The target was a bacterial nucleotidyl transferase of the AbiEii/AbiGii toxin family.

Target sequence: MNLSRNIPASVRQRLLNRAKIERRPFNEFPTILDFPAPHLLCYSRESSIAEKFEAMAKLGILNSRMKDFYDIWLLSRLYDFDGKTLNEAIQMTFERRGRKLSPKIEAFTESFMDAKQTQWIAFWKRLQQQHVPASFKEIAIMVDSFISPIISDLFSENLISKKWSAPGPWTEANKSNPKE

Starting minibinder sequence: SNEVLVVATREDGTKEPALISVLDENGNLKNFEQIVDSAIEYFVDEVLKEDVDFTIIPDTEEQLAALQ

The predicted pose of the binder on its target:
Amino acid sequence: MNLSRNIPASVRQRLLNRAKIERRPFNEFPTILDFPAPHLLCYSRESSIAEKFEAMAKLGILNSRMKDFYDIWLLSRLYDFDGKTLNEAIQMTFERRGRKLSPKIEAFTESFMDAKQTQWIAFWKRLQQQHVPASFKEIAIMVDSFISPIISDLFSENLISKKWSAPGPWTEANKSNPKE
Amino acid sequence: SNEVLVVATREDGTKEPALISVLDENGNLKNFEQIVDSAIEYFVDEVLKEDVDFTIIPDTEEQLAALQ
Repeated sequence: MNLSRNIPASVRQRLLNRAKIERRPFNEFPTILDFPAPHLLCYSRESSIAEKFEAMAKLGILNSRMKDFYDIWLLSRLYDFDGKTLNEAIQMTFERRGRKLSPKIEAFTESFMDAKQTQWIAFWKRLQQQHVPASFKEIAIMVDSFISPIISDLFSENLISKKWSAPGPWTEANKSNPKE
Repeated sequence: SNEVLVVATREDGTKEPALISVLDENGNLKNFEQIVDSAIEYFVDEVLKEDVDFTIIPDTEEQLAALQ
């Protein structure tokens, strides 16, 4: 009944009243007449990743949201992704927030990784999950290996045709061959 | 799947996903209120800091039915 921390009853009631259920096709996103398909990605795993990555770009060295790195790492280990779909979610998010996407990502630099180890350890201890690396560099390198290839393809004018089969790596998308 | 995706939207529009267990301590499917309470616990720091909105995205028809 009680939460692990005291939450004011008025806050809980507001969250209950405002919470909503969004149905999504489990294999594809529907098109809404007033909204393009990339807009619907705001409620997907790709949209969640895009929002967290945009926050990384916004905050730079000031970023203390260690949970964002964990969440992207976790999603990339659990789920498959289409590189074009993920890149579209990223571009949509950056455009919506008025932020220019850069080929250089501070969060994936060695200096950032070294600077954030202490904050990561504090988060990691609260997480209490033995299979999560205690090294922030390991987490950030894995997130880099997930995000950077699809960003790099965009800036090199390549068609993004990669597929992610969890837990990676990206591979070139094969032509569909589902029939035998 | 024993998890449902819950997305928290912060005041600045930033979204954060969480995978929330759909099963209670007895192995029964959680209802809508129970999922929201689990999300509050997961996002306790956000909820205490700012106005947050939750979007619950079921993974299966069974999960969807349990929420309605």

All structures and binding effects described here were predicted from modelled interfaces, and none was measured.

The first variant combined E to F at position 3 with E to L at position 41, and the predicted result was greatly improved binding. On the binder's first strand, E3 had made no steady contact, whereas F3 packed against target L74 and L78. In the first helix, L41 exchanged the glutamate's hydrogen bonds to target S4 for packing on target R126. Burying nonpolar surface plausibly outweighed the lost polar contacts, although neither substitution was tested alone. Both were carried forward.

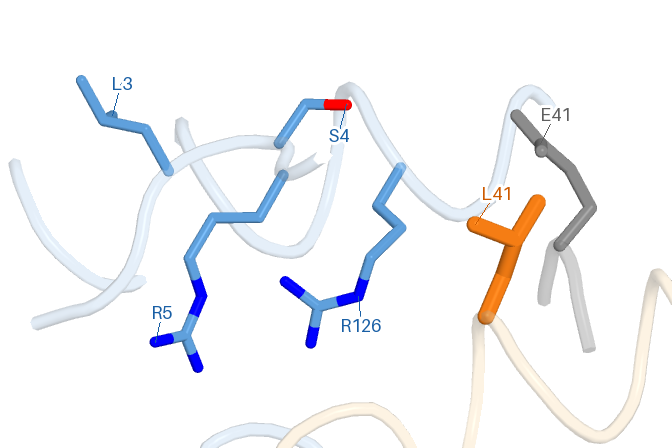
E to L at position 41 near target L3, S4, R5 and R126, with the old side chain gray, the new one orange and target residues blue. Each close-up shows one of several predicted models, with close polar atoms joined by dashes; a bond that most other predictions lack is treated as absent in the text.

With V to R at position 4 and I to E at position 56, the binder's predicted hold loosened greatly, and no reliable pose emerged. V4 had lacked a steady target contact, but I56, on the third strand, had formed backbone hydrogen bonds with target K20 and E22. Isoleucine favors strand geometry, so its replacement may have unsettled that pairing.

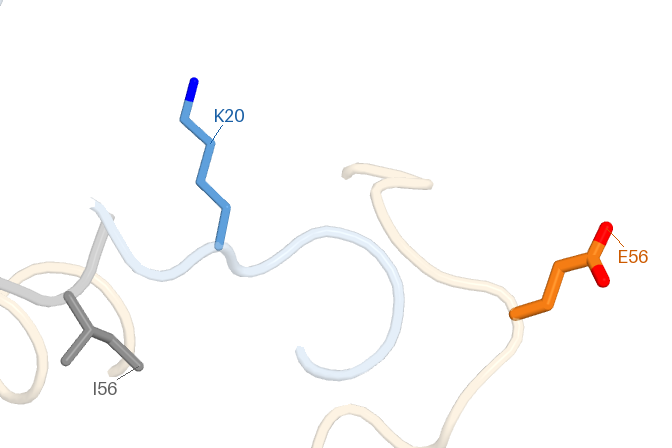
I to E at position 56 near target K20, superposed on the earlier pose.

Next came P to Q at position 17 and I to L at position 57, which were predicted to enhance binding. On the second strand, P17 had packed only on target Y43. Q17 also reached target F29 and S48 and hydrogen-bonded to the backbone of C42 and S44, which proline's side chain cannot do. L57 settled against target E22 and R24, which isoleucine had only grazed. This became the best design so far.

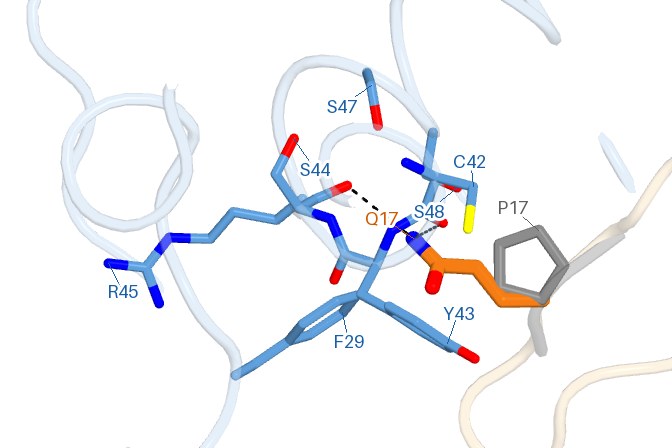
P to Q at position 17 among target F29, C42, Y43, S44 and S48.

After F to Y at position 54 and L to Y at position 67, predicted affinity fell far below that of the best design so far. Binder F54 had packed on target L15, and L67, in the second helix, on target I21. The variant could not be placed with confidence, perhaps because these nonpolar sites accommodated tyrosine's hydroxyl or bulk poorly.

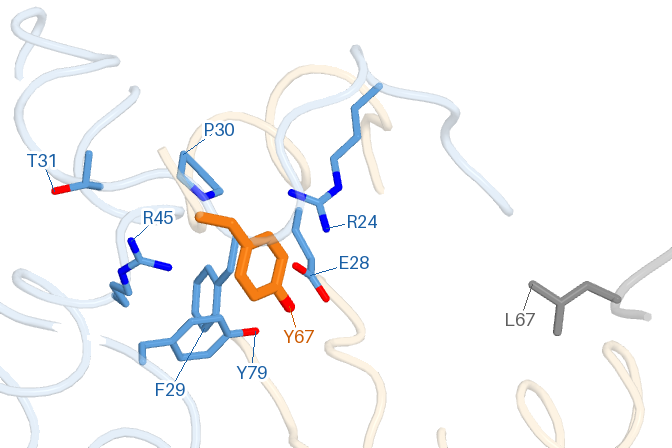
L to Y at position 67, superposed on the earlier pose, with target R24, E28, F29 and R45.

For Q to P at position 17, Q to G at position 34, L to E at position 41 and D to E at position 59, predicted binding was down. Proline gave up the glutamine's hydrogen bonds and merely brushed target S48, a likely cost. E41 formed a salt bridge with target R126 and E59 packed on target F29, apparently without compensating. Position 34 made no steady contact in either form.

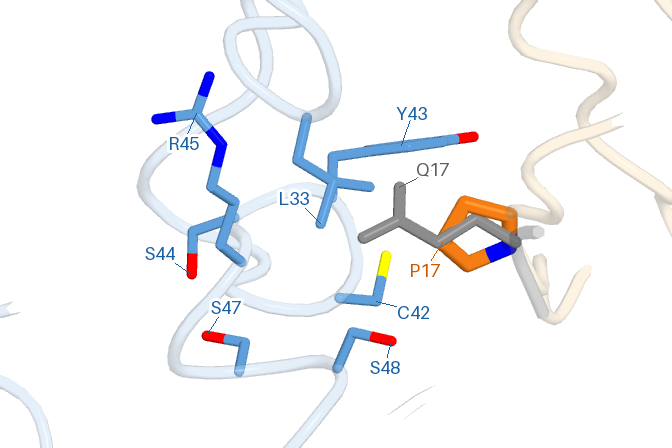
Q to P at position 17 beside target C42, Y43, S44 and S48.

The next variant carried F to I at position 32, I to V at position 40, V to L at position 47 and I to D at position 56. It gave much poorer predicted binding and no dependable pose. The original residues at 32, 40 and 47, all in the first helix, had covered target I7, R12, L15, A19 and I21. Resizing them may have spoiled that fit, but the charge introduced at 56 was also a possible cause.

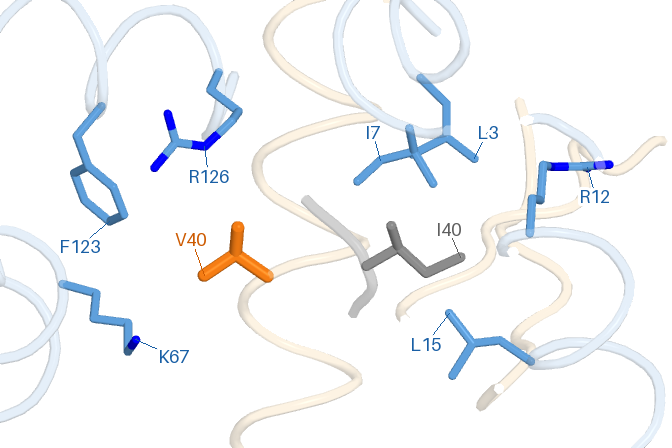
I to V at position 40 near target I7, R12 and L15, superposed on the earlier pose.

When Q to F at position 17 and E to D at position 46 were present, the modelled hold weakened. F17 still packed on target Y43 and S48 but could not supply the glutamine's hydrogen bonds. In the first helix, the shorter D46 kept a salt bridge to target K67 and lost the one to R65.

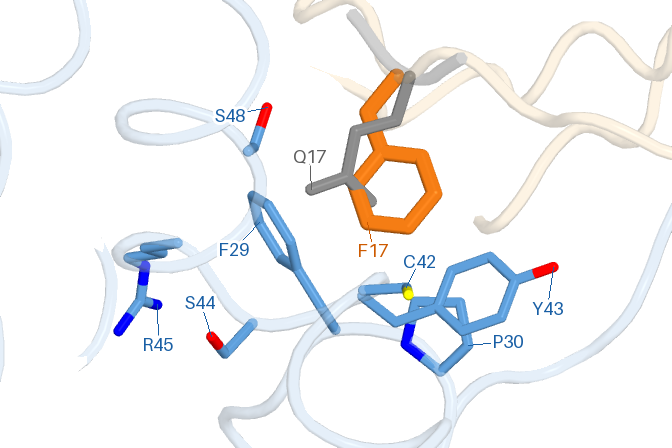
Q to F at position 17 beside target C42, Y43, S44 and S48.

E to D at position 46 was then examined with Q to M at position 68, and the pair did essentially nothing to predicted binding. D46 barely reached target K67, and the binder's last residue only skimmed target I21 in either form. The salt bridges from 46 therefore seemed dispensable, pointing to position 17 as the source of the preceding loss. Neither substitution was kept.

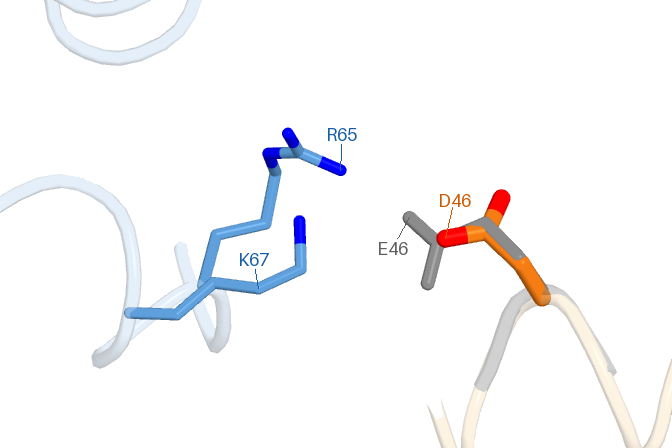
E to D at position 46 beside target R65 and K67.

Following Y to Q at position 42 and D to R at position 59, computed affinity was greatly diminished, with no trustworthy pose. From the first helix, Y42 had packed on target K67 and D71 and hydrogen-bonded to D71. Arginine at loop position 59 might have been expected to relieve repulsion with target E28, so the missing aromatic ring was the likelier cause, though this was not isolated.

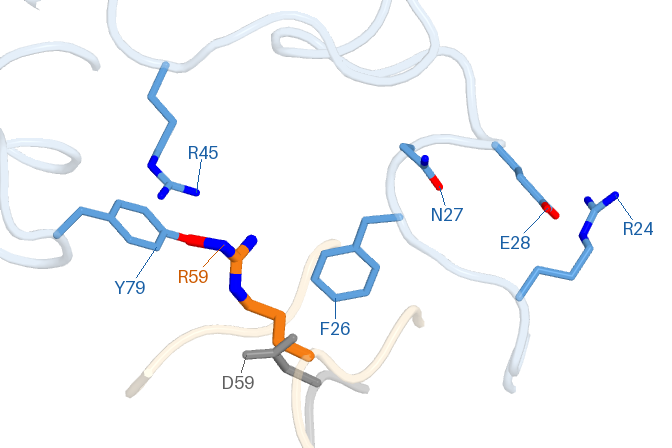
D to R at position 59 near target R24, E28 and R45.

For F to L at position 54 and P to Y at position 58, predicted binding was sharply down. L54 retained packing on target L15 and backbone pairing with K20, while Y58 added contacts along target E22 to R24. Binder L5, Q17 and L19 all lost touch with target F29, but other contacts appeared, and the changes did not readily explain so large a decline.

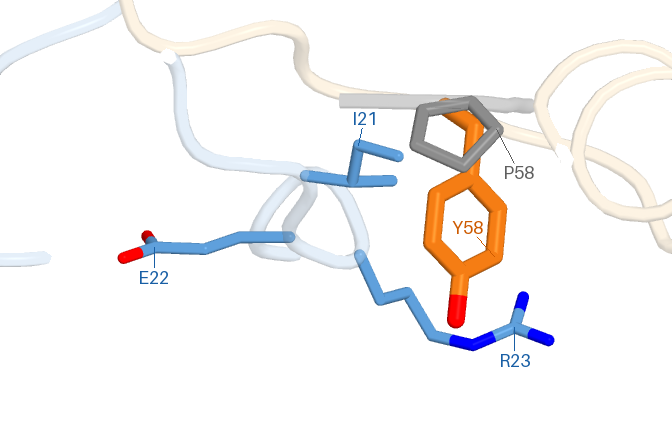
P to Y at position 58 alongside target I21, E22 and R23.

Combining K to R at position 15, F to Q at position 32, F to Y at position 54 and I to K at position 56 yielded far poorer predicted binding and no credible pose. Binder K15 had been peripheral, whereas the other substitutions made the residues along target L15 to E22 more polar. Position 56 had now fared badly with either charge, though always alongside other changes.

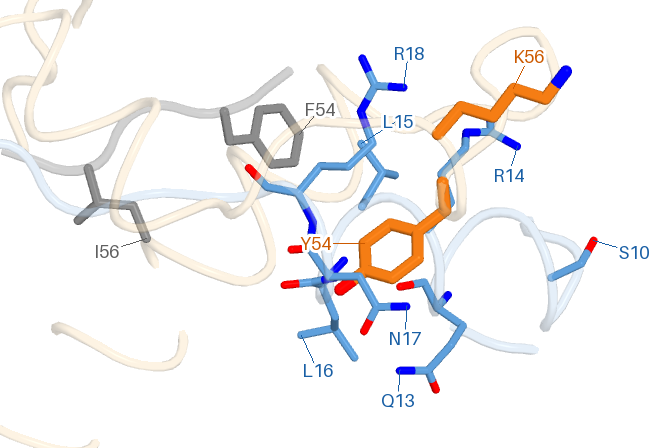
F to Y at position 54 and I to K at position 56 near target R14, L15 and R18, superposed on the earlier pose.

With F to Q at position 3, Q to P at position 17, L to E at position 41 and D to E at position 59, the predicted hold slackened greatly. Q3 scarcely touched target L78, and the other new residues made marginal contact at most. The last three substitutions had cost less when combined with glycine at 34, suggesting that F3's packing on target L74 and L78 mattered considerably.

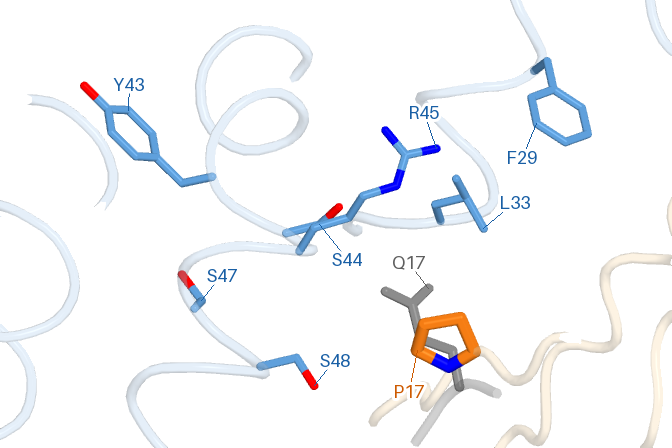
Q to P at position 17 near target F29, Y43, S44 and S48.

A further variant introduced L to Y at position 19, V to L at position 44, D to E at position 51 and L to E at position 64, and was predicted to enhance binding. On the second strand, Y19 packed on target L75 in place of F29 and L74. L44 kept contact with target R126 and reached N6, while E51 traded a salt bridge with target R14 for packing. In the second helix, E64 still lay against target R23 and now also paired with its charge. No single substitution could be credited, and all were carried forward.

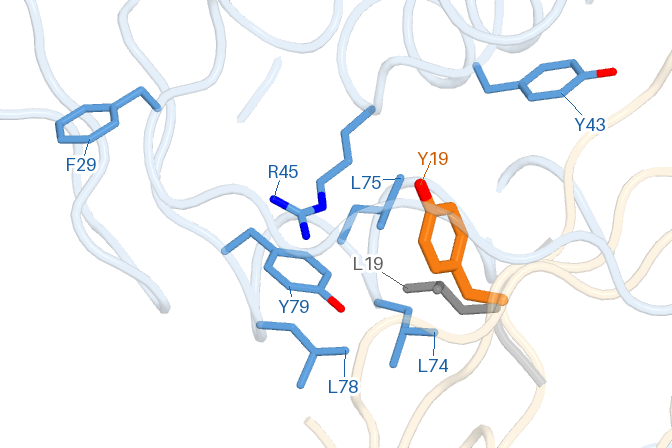
L to Y at position 19 among target F29, L74, L75 and L78.

After F to L at position 3 and S to M at position 21, modelled affinity dropped far below that of the best design so far, and the pose became uncertain. Binder S21 had only brushed target Q129. Leucine may have been too small to replace the ring against target L74 and L78, or methionine may have crowded its surroundings.

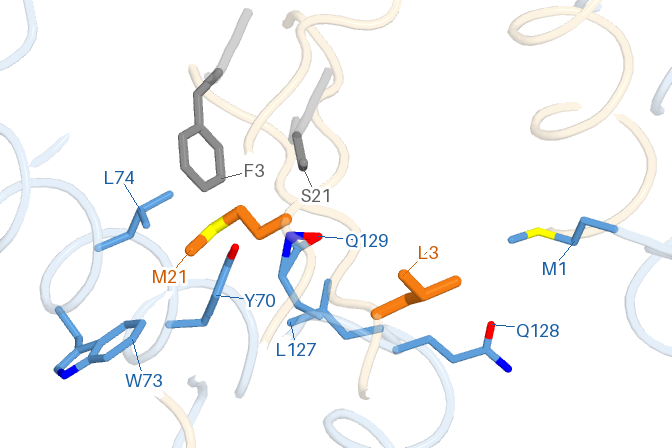
F to L at position 3 and S to M at position 21 near target Y70, L74 and Q129, superposed on the earlier pose.

For F to D at position 3 and V to A at position 47, predicted binding was steeply down. D3 hardly touched target L74 and L78, and A47 lost the valine's firm packing on target L15. Both substitutions withdrew nonpolar surface from target leucines, which probably explained the loss.

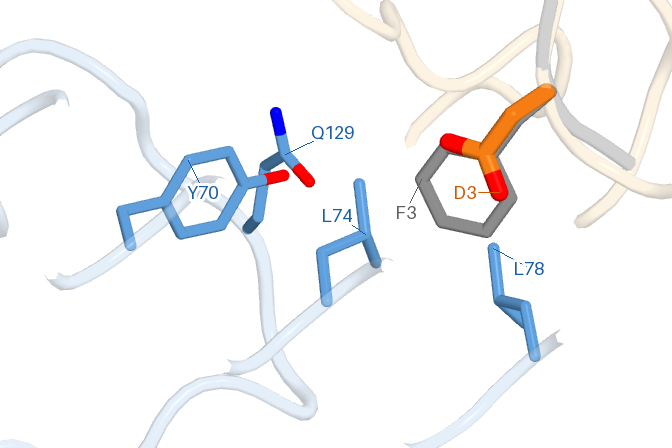
F to D at position 3 facing target L74 and L78.

Y to I at position 19 with E to Y at position 33 resulted in much poorer predicted binding. I19 kept contact with target L75 and added L74. In the first helix, Y33 still packed on target L16 but lost the glutamate's packing and salt bridge with R12, the more evident cost.

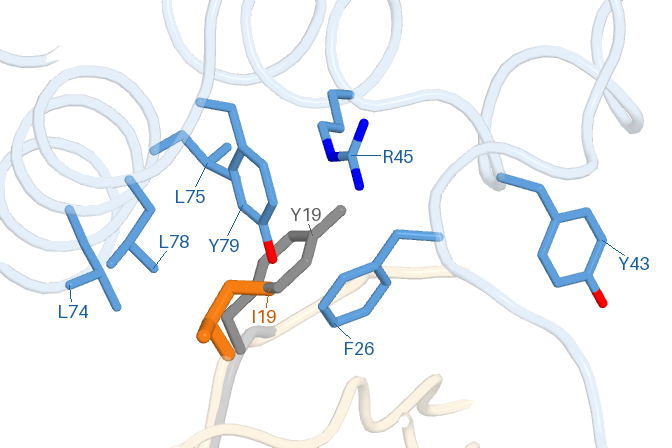
Y to I at position 19 near target L74 and L75.

Once F to R at position 54 and E to Q at position 64 were present, the computed hold loosened greatly and no convincing pose remained. Arginine put a charge where F54 had packed on target L15, and glutamine could not preserve the salt bridge to target R23. Either may have contributed.

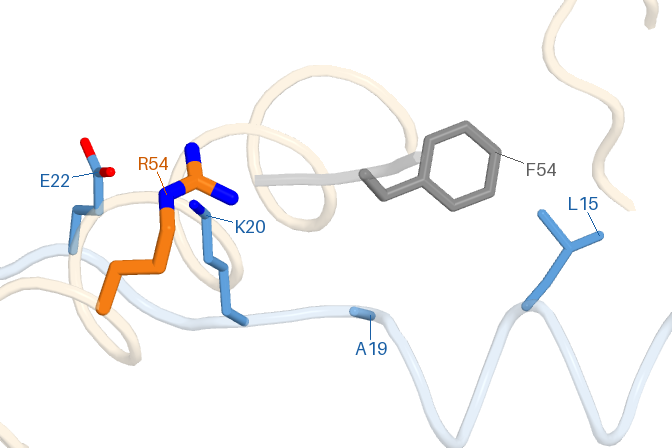
F to R at position 54 near target L15, A19 and K20, superposed on the earlier pose.

E to R at position 33 together with E to R at position 46 was predicted to reduce binding greatly. Salt bridges to target R12, R65 and K67 disappeared, neither arginine found a steady partner, and the binder shifted. Repulsion from these basic residues was a plausible cause, since aspartate at 46 had been tolerated.

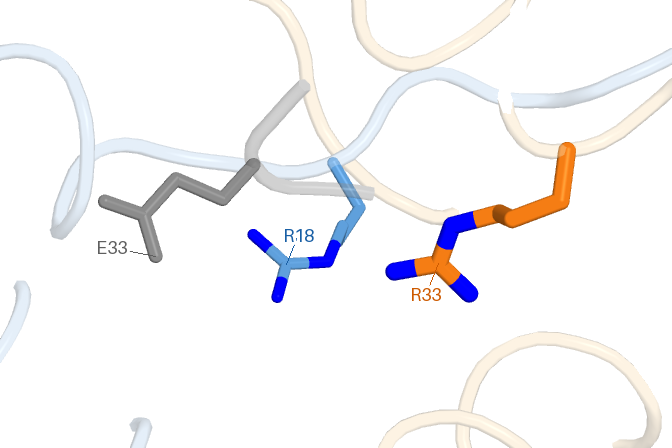
E to R at position 33 with target R18, the earlier binder superposed on the new pose.

The best design overall carried F3, Q17, Y19, L41, L44, E51, L57 and E64. It had a confidently modelled interface and was predicted to bind far better than the starting design.

Final sequence: SNFVLVVATREDGTKEQAYISVLDENGNLKNFEQIVDSAILYFLDEVLKEEVDFTILPDTEEQEAALQ

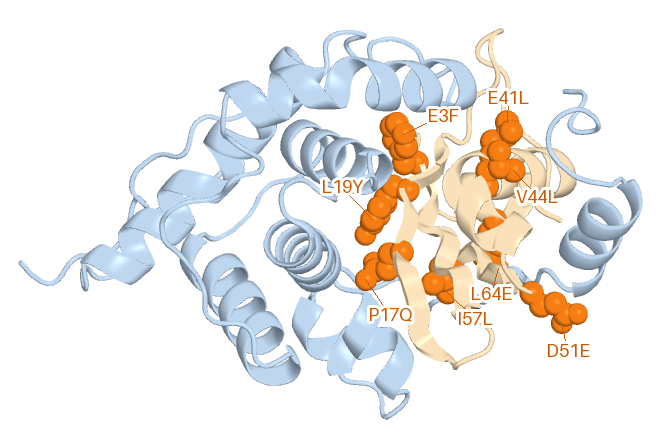
The final complex, with the target pale blue, the binder pale orange and side chains differing from the start as orange spheres.

Although substitutions were always tested in groups, the predictions favored an aromatic ring at binder position 3 against target L74 and L78, and glutamine at 17 to hydrogen-bond to the target backbone near C42. They favored a nonpolar helix face, with F32, I40 and V47 covering target I7, L15, A19 and I21, and Y42 reaching target D71. Binder F54 and I56 were best retained on the strand pairing with target K20 and E22. Acidic residues at 33 and 64 suited target R12 and R23, while 46 tolerated either acid. The predictions argued against smaller or polar residues at 3, proline or phenylalanine at 17, replacement of F54, charge at 56, and arginines facing the target's basic patches.